# Side-chain changes in a nanobody against a bacterial dUTPase

The site on bacterial deoxyuridine 5'-triphosphate nucleotidohydrolase (dUTPase) posed a mixed chemical problem. Its strands and loops set nonpolar side chains among charged ones, so a binder had to cover greasy patches without stranding polar groups away from water.

Target sequence: MDLEVLIIAQDGFEPIYAKPGDAGCDLRSTNELVIPAGERMLVHTGLKLAMPDGYVGLVHPRSGLAAKHGITVLNSPGTVDAGYRGEIMVTLLNTSAEDFHIEVGDRIAQLLFQKVERARFIAVNELPESSRGESGFGSSGRS

Starting nanobody (VHH): EVQLVESGGGVVQPGGSLRLSCVASRIDFSLRLVAWYRQTPGNQRDWLATISTKGRTRYADSVKGRFTVSRDNAKNTVYLQMNSLRPEDTALYYCRDLVEDYWGQGTLVTVSS

Structures and effects on binding were all computed, not measured. Each design was built on the best so far, called the current lead. Numbering is sequential along each chain, and changed residues always belong to the binder.

## 1. Thr53 to His

Thr53 in CDR2 lay against target Glu39 and hydrogen-bonded to it, partly through backbone. The change to His was predicted to weaken binding sharply. No reliable pose emerged, perhaps because the larger ring could not reproduce threonine's close fit.

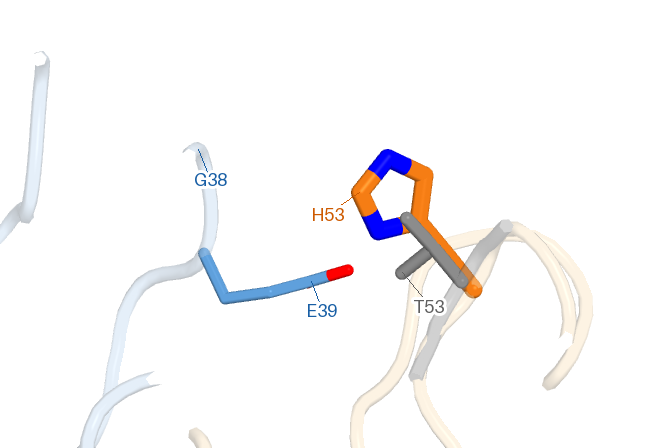
Thr53 to His, overlaid on the earlier pose near target Gly38 and Glu39, with the old side chain gray, the new one orange and target residues blue. Only one of the repeated predictions is pictured each time, with dashes for its possible hydrogen bonds; some don't hold up in repeat predictions, and the text doesn't count them.

## 2. Leu33 to Ile

Binder Leu33 in CDR1 touched target Pro36, Glu39 and Met41. It would seem that Ile left predicted affinity far lower. The complex could not be placed with confidence; branching nearer the backbone may have suited this patch poorly.

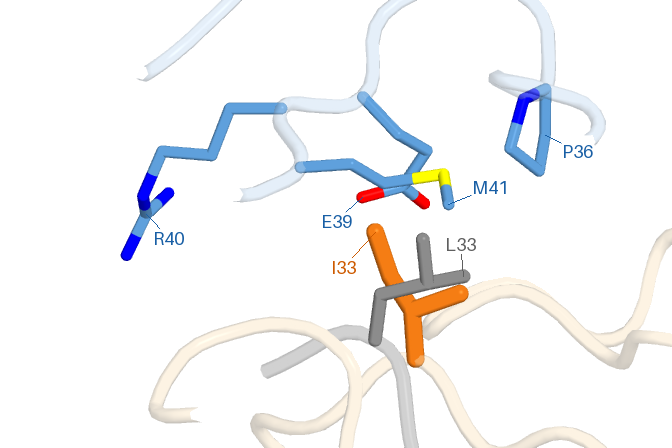
Leu33 to Ile, with target Pro36, Glu39, Arg40 and Met41.

## 3. Leu98 to Glu

Leu98 in CDR3 rested on target Met41 and shared a main-chain hydrogen bond with target Leu42. Per the model, Glu probably boosted affinity, and this design became the current lead. Both contacts persisted, while binder Leu33 lost touch with target Glu39. The contacts did not explain the gain, though glutamate's methylene groups could plausibly cover methionine while its charge stayed solvated.

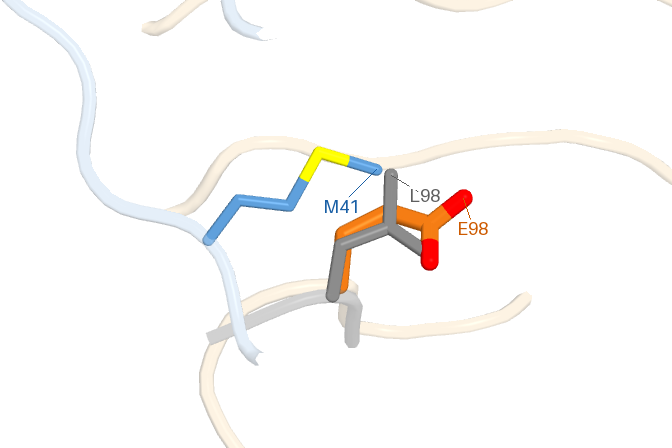
Leu98 to Glu, beside target Met41.

## 4. Ser52 to Thr and Arg58 to Ile

In CDR2, Ser52 touched target Glu39 and Arg58 touched target Val34. Thr and Ile together improved predicted binding and were carried forward.

Both new side chains settled on target Pro36, whose nonpolar ring probably suited their compact hydrocarbon surfaces. Binder Leu33 regained target Glu39, and framework Tyr37 and Gln44 reached target Leu33 and Val104, respectively. Binder Leu31 lost a backbone hydrogen bond to target Arg40, but binder Arg32 also ceased to sit near that like charge. Neither change could be credited alone.

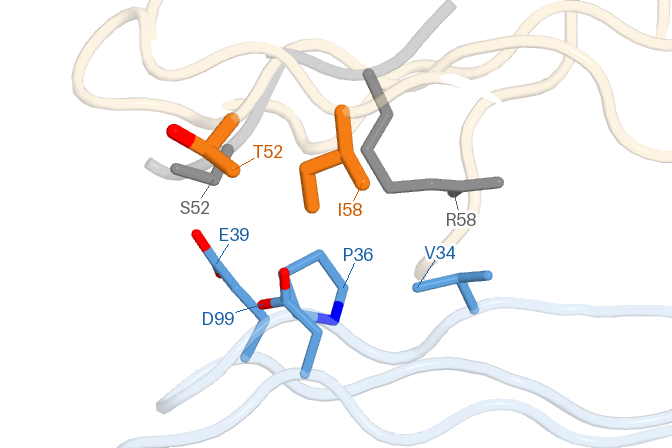
Ser52 to Thr and Arg58 to Ile, with target Val34, Pro36, Glu39 and Asp99.

## 5. Leu33 to Val and Glu100 to Gln

Binder Leu33 contacted target Pro36 and Glu39, while Glu100 in CDR3 grazed target Leu42. It would seem that Val and Gln left modelled affinity lower. Both kept those contacts, and binder Ile58 gained target Asp99, but binder Tyr37 parted from target Leu33. The shorter valine may have altered how the nanobody sat.

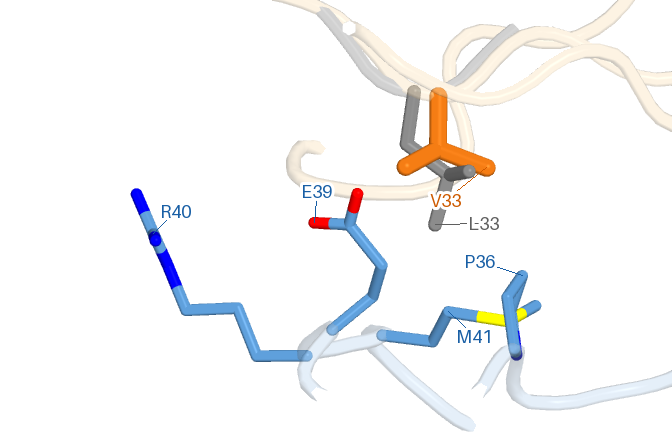
Leu33 to Val, with target Pro36, Glu39, Arg40 and Met41.

## 6. Thr52 to His and Ile58 to Met

Thr52 and Ile58 both leaned on target Pro36. Per the model, His and Met probably lowered affinity greatly. No dependable pose was found, suggesting that one or both were too long for the space around the proline.

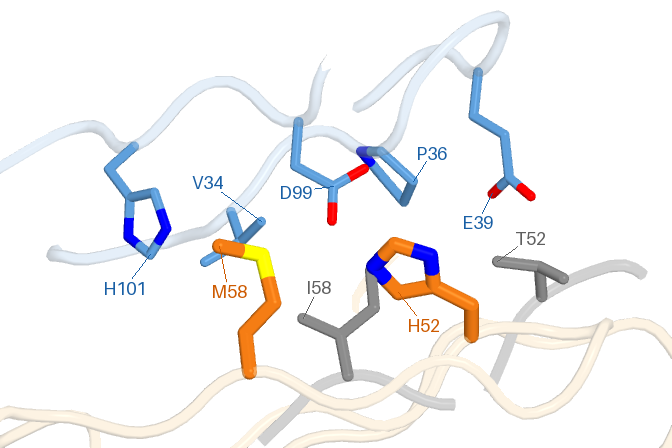
Thr52 to His and Ile58 to Met, with target Val34, Pro36, Glu39, Asp99 and His101.

## 7. Phe29 to Leu and Leu31 to Ile

Neither CDR1 residue had a steady target contact in the current lead. The two changes were predicted to improve binding, and both were retained. The new residues made no lasting contact either, so the interface offered no explanation. An effect on loop shape was one possibility.

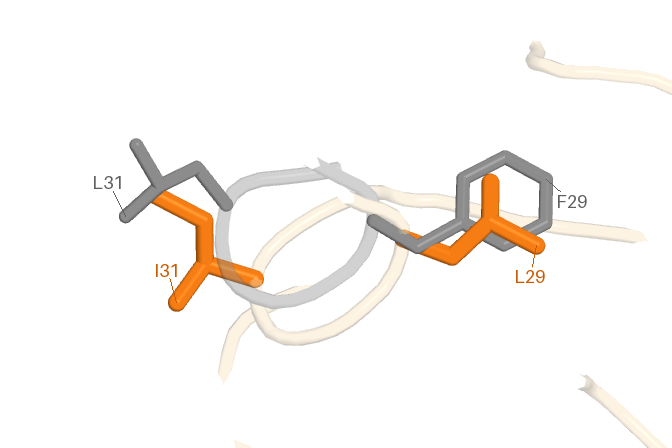
Phe29 to Leu and Leu31 to Ile, with no target residue near enough to draw.

## 8. Leu33 to Ile and Lys54 to Arg

Binder Leu33 lay on target Pro36 and Glu39, and Lys54 in CDR2 only brushed that glutamate. It would seem that Ile and Arg left computed affinity lower.

Ile33 kept only target Glu39, and Arg54 found no steady partner. Binder Thr53 lost its packing and backbone hydrogen bond to Glu39, and binder Tyr37 left target Leu33, although binder Asp101 gained target Met89. Isoleucine may have disturbed the neighboring CDR2 contacts.

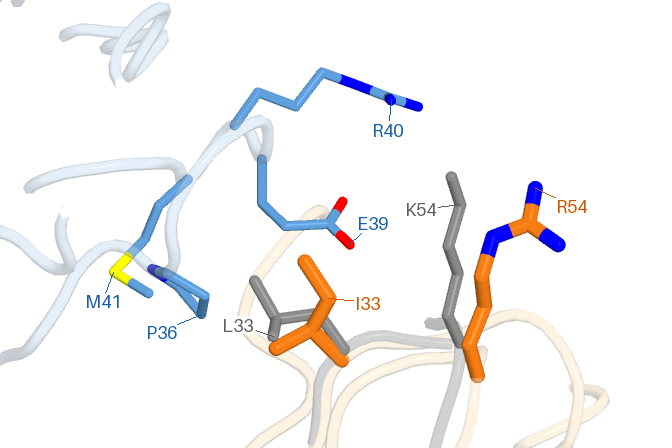
Leu33 to Ile and Lys54 to Arg, with target Pro36, Glu39, Arg40 and Met41.

## 9. Leu33 to Ile and Thr53 to His

Binder Leu33 and Thr53 converged on target Glu39, with the leucine also covering target Pro36. Per the model, the pair of changes probably lowered affinity. Ile33 lost the proline, and His53 held a hydrogen bond to Glu39 without threonine's packing or backbone bond. A new contact between binder Asp101 and target Met89 apparently did not compensate.

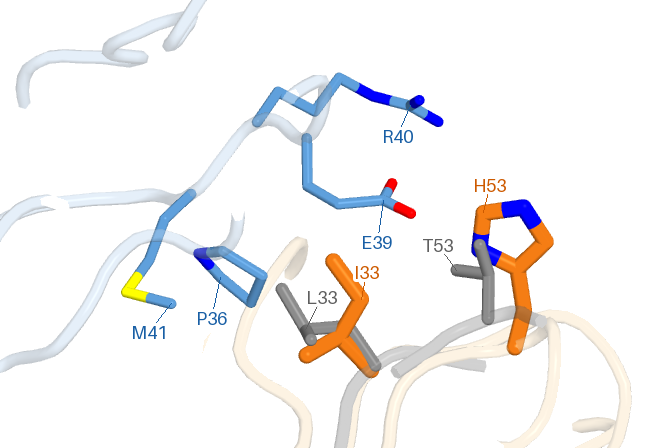
Leu33 to Ile and Thr53 to His, with target Pro36, Glu39, Arg40 and Met41.

## 10. Thr53 to His and Lys54 to Arg

Thr53 engaged target Glu39 closely, whereas Lys54 skimmed it. His and Arg together weakened predicted binding. His53 again kept only a hydrogen bond, and Arg54 made no stable contact. Close fit to this glutamate seemed to matter beyond simply offering it a donor.

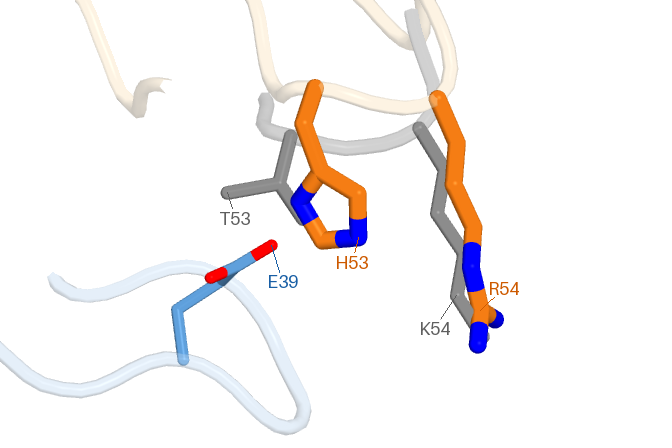
Thr53 to His and Lys54 to Arg, beside target Glu39.

## 11. Leu33 to Ile and Glu100 to Asp

Binder Leu33 spanned target Pro36 and Glu39, while Glu100 by now had no steady partner. It would seem that Ile and Asp left predicted affinity much lower. Asp100 stayed unengaged, Ile33 lost Pro36, binder Thr53 lost its packing and backbone bond to Glu39, and binder Asp101 met target Met89. The resemblance to design 8 implicated isoleucine, but the contacts did not explain the larger drop.

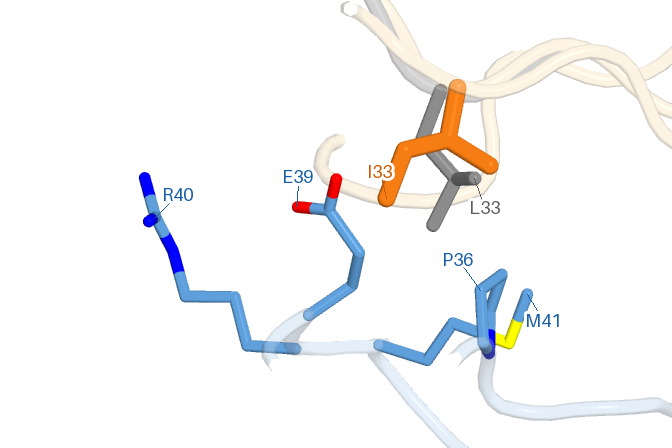
Leu33 to Ile, with target Pro36, Glu39, Arg40 and Met41.

## 12. Ile58 to His and Val99 to Thr

Ile58 touched target Pro36, and Val99 in CDR3 lay against target Arg40. Per the model, His and Thr probably cut affinity substantially. The binding geometry was uncertain. Both changes put polar groups where hydrocarbon had met the target, which may have made burial more costly.

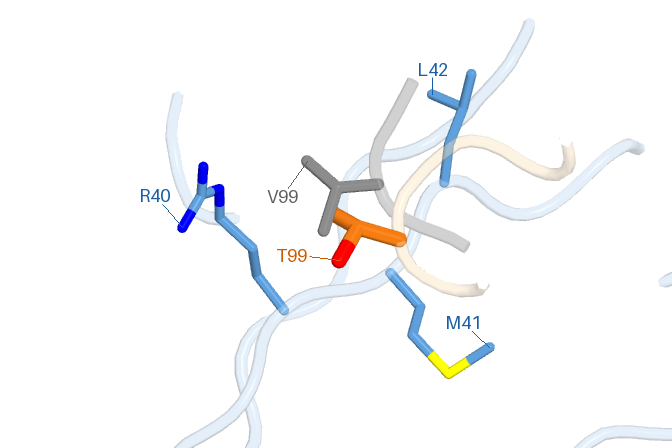
Val99 to Thr, with target Arg40, Met41 and Leu42.

## 13. Leu33 to Met and Glu98 to Tyr

Binder Leu33 contacted target Pro36 and Glu39; Glu98 touched target Met41 and bonded to the main chain of target Leu42. Met and Tyr were predicted to weaken binding severely.

Met33 added target Met41 to leucine's contacts, while Tyr98 kept Met41 but lost the main-chain bond. Binder Thr53 lost its packing and backbone bond to Glu39, and binder Tyr37 traded target Leu33 for a hydrogen bond to the backbone of target Glu32. The longer side chains may have pushed the backbones out of alignment.

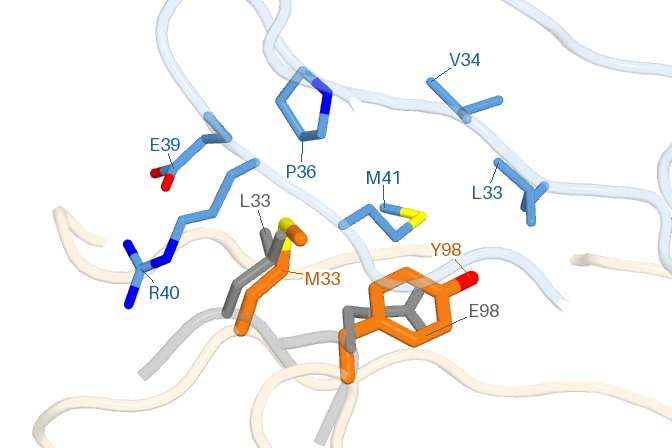
Leu33 to Met and Glu98 to Tyr, with target Leu33, Val34, Pro36, Glu39, Arg40 and Met41.

## 14. Val99 to Asp and Asp101 to Ile

In CDR3, Val99 touched target Arg40, while Asp101 lay against target Leu42 and His44 and hydrogen-bonded to the latter. It would seem that the two changes left modelled affinity lower.

The new binder Asp99 made a backbone hydrogen bond to target His44, and Ile101 touched target Asn31. Binder Thr52 met target Glu39, and binder Arg56 and Arg96 bonded to the backbones of target Ala37 and Glu32, respectively, but binder Leu33, Tyr37 and Gln44 each lost a contact. Moving the acidic group along the loop probably shifted the nanobody into a poorer fit.

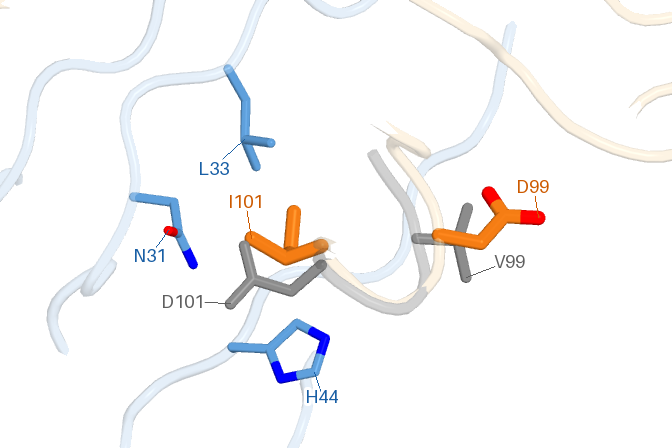
Val99 to Asp and Asp101 to Ile, with the old binder overlaid on the new pose near target Asn31, Leu33 and His44.

## 15. Ile58 to Tyr and Val99 to Trp

Ile58 and Val99 rested on target Pro36 and Arg40, respectively. Per the model, Tyr and Trp probably lowered affinity by a wide margin. No trustworthy pose resulted, possibly because one or both aromatic rings were too bulky.

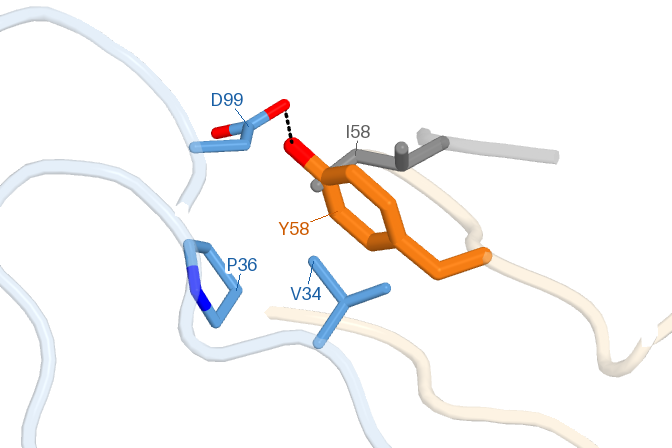
Ile58 to Tyr, with target Val34, Pro36 and Asp99.

## The final design and the target's preferences

Design 7 was the best overall, with predicted binding far better than at the start. It carried Phe29 to Leu, Leu31 to Ile, Ser52 to Thr, Arg58 to Ile and Leu98 to Glu.

Final sequence: EVQLVESGGGVVQPGGSLRLSCVASRIDLSIRLVAWYRQTPGNQRDWLATITTKGRTIYADSVKGRFTVSRDNAKNTVYLQMNSLRPEDTALYYCRDEVEDYWGQGTLVTVSS

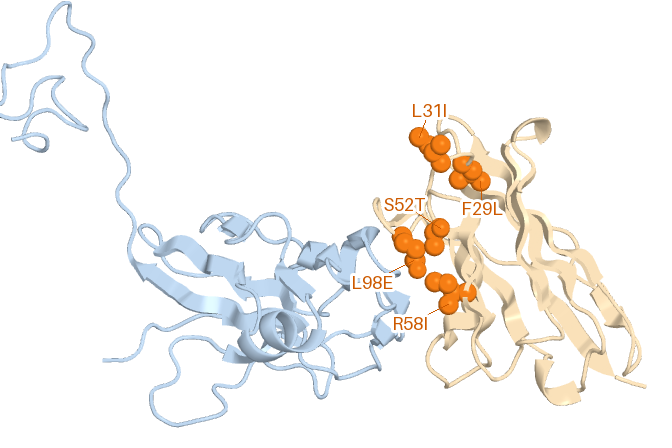
The final complex, with the target pale blue, the binder pale orange and side chains differing from the start as orange spheres.

The predictions favored compact side chains around target Pro36 and Glu39: binder Leu33 spanning both, Thr52 and Ile58 on the proline, and Thr53 bonded to the glutamate. Along the target strand, they favored binder Glu98 on Met41 with its main-chain bond to Leu42, Val99 on Arg40 and Asp101 bonded to His44, although positions 99 and 101 were only changed in pairs. Binder Leu29 and Ile31 were jointly favored without steady contact.

Other supports went untested, including the salt bridge from binder Arg56 to target Asp99, the bond from binder Arg96 to the target Leu42 backbone, and framework Trp47 against target Glu32, Val34 and His101.

The predictions disfavored every design that replaced binder Leu33, put His at 53, or introduced larger or more polar side chains in place of Thr52, Ile58 or Val99. Added contacts did not make up for losing the close fit and backbone bonds at target Glu39 and Leu42.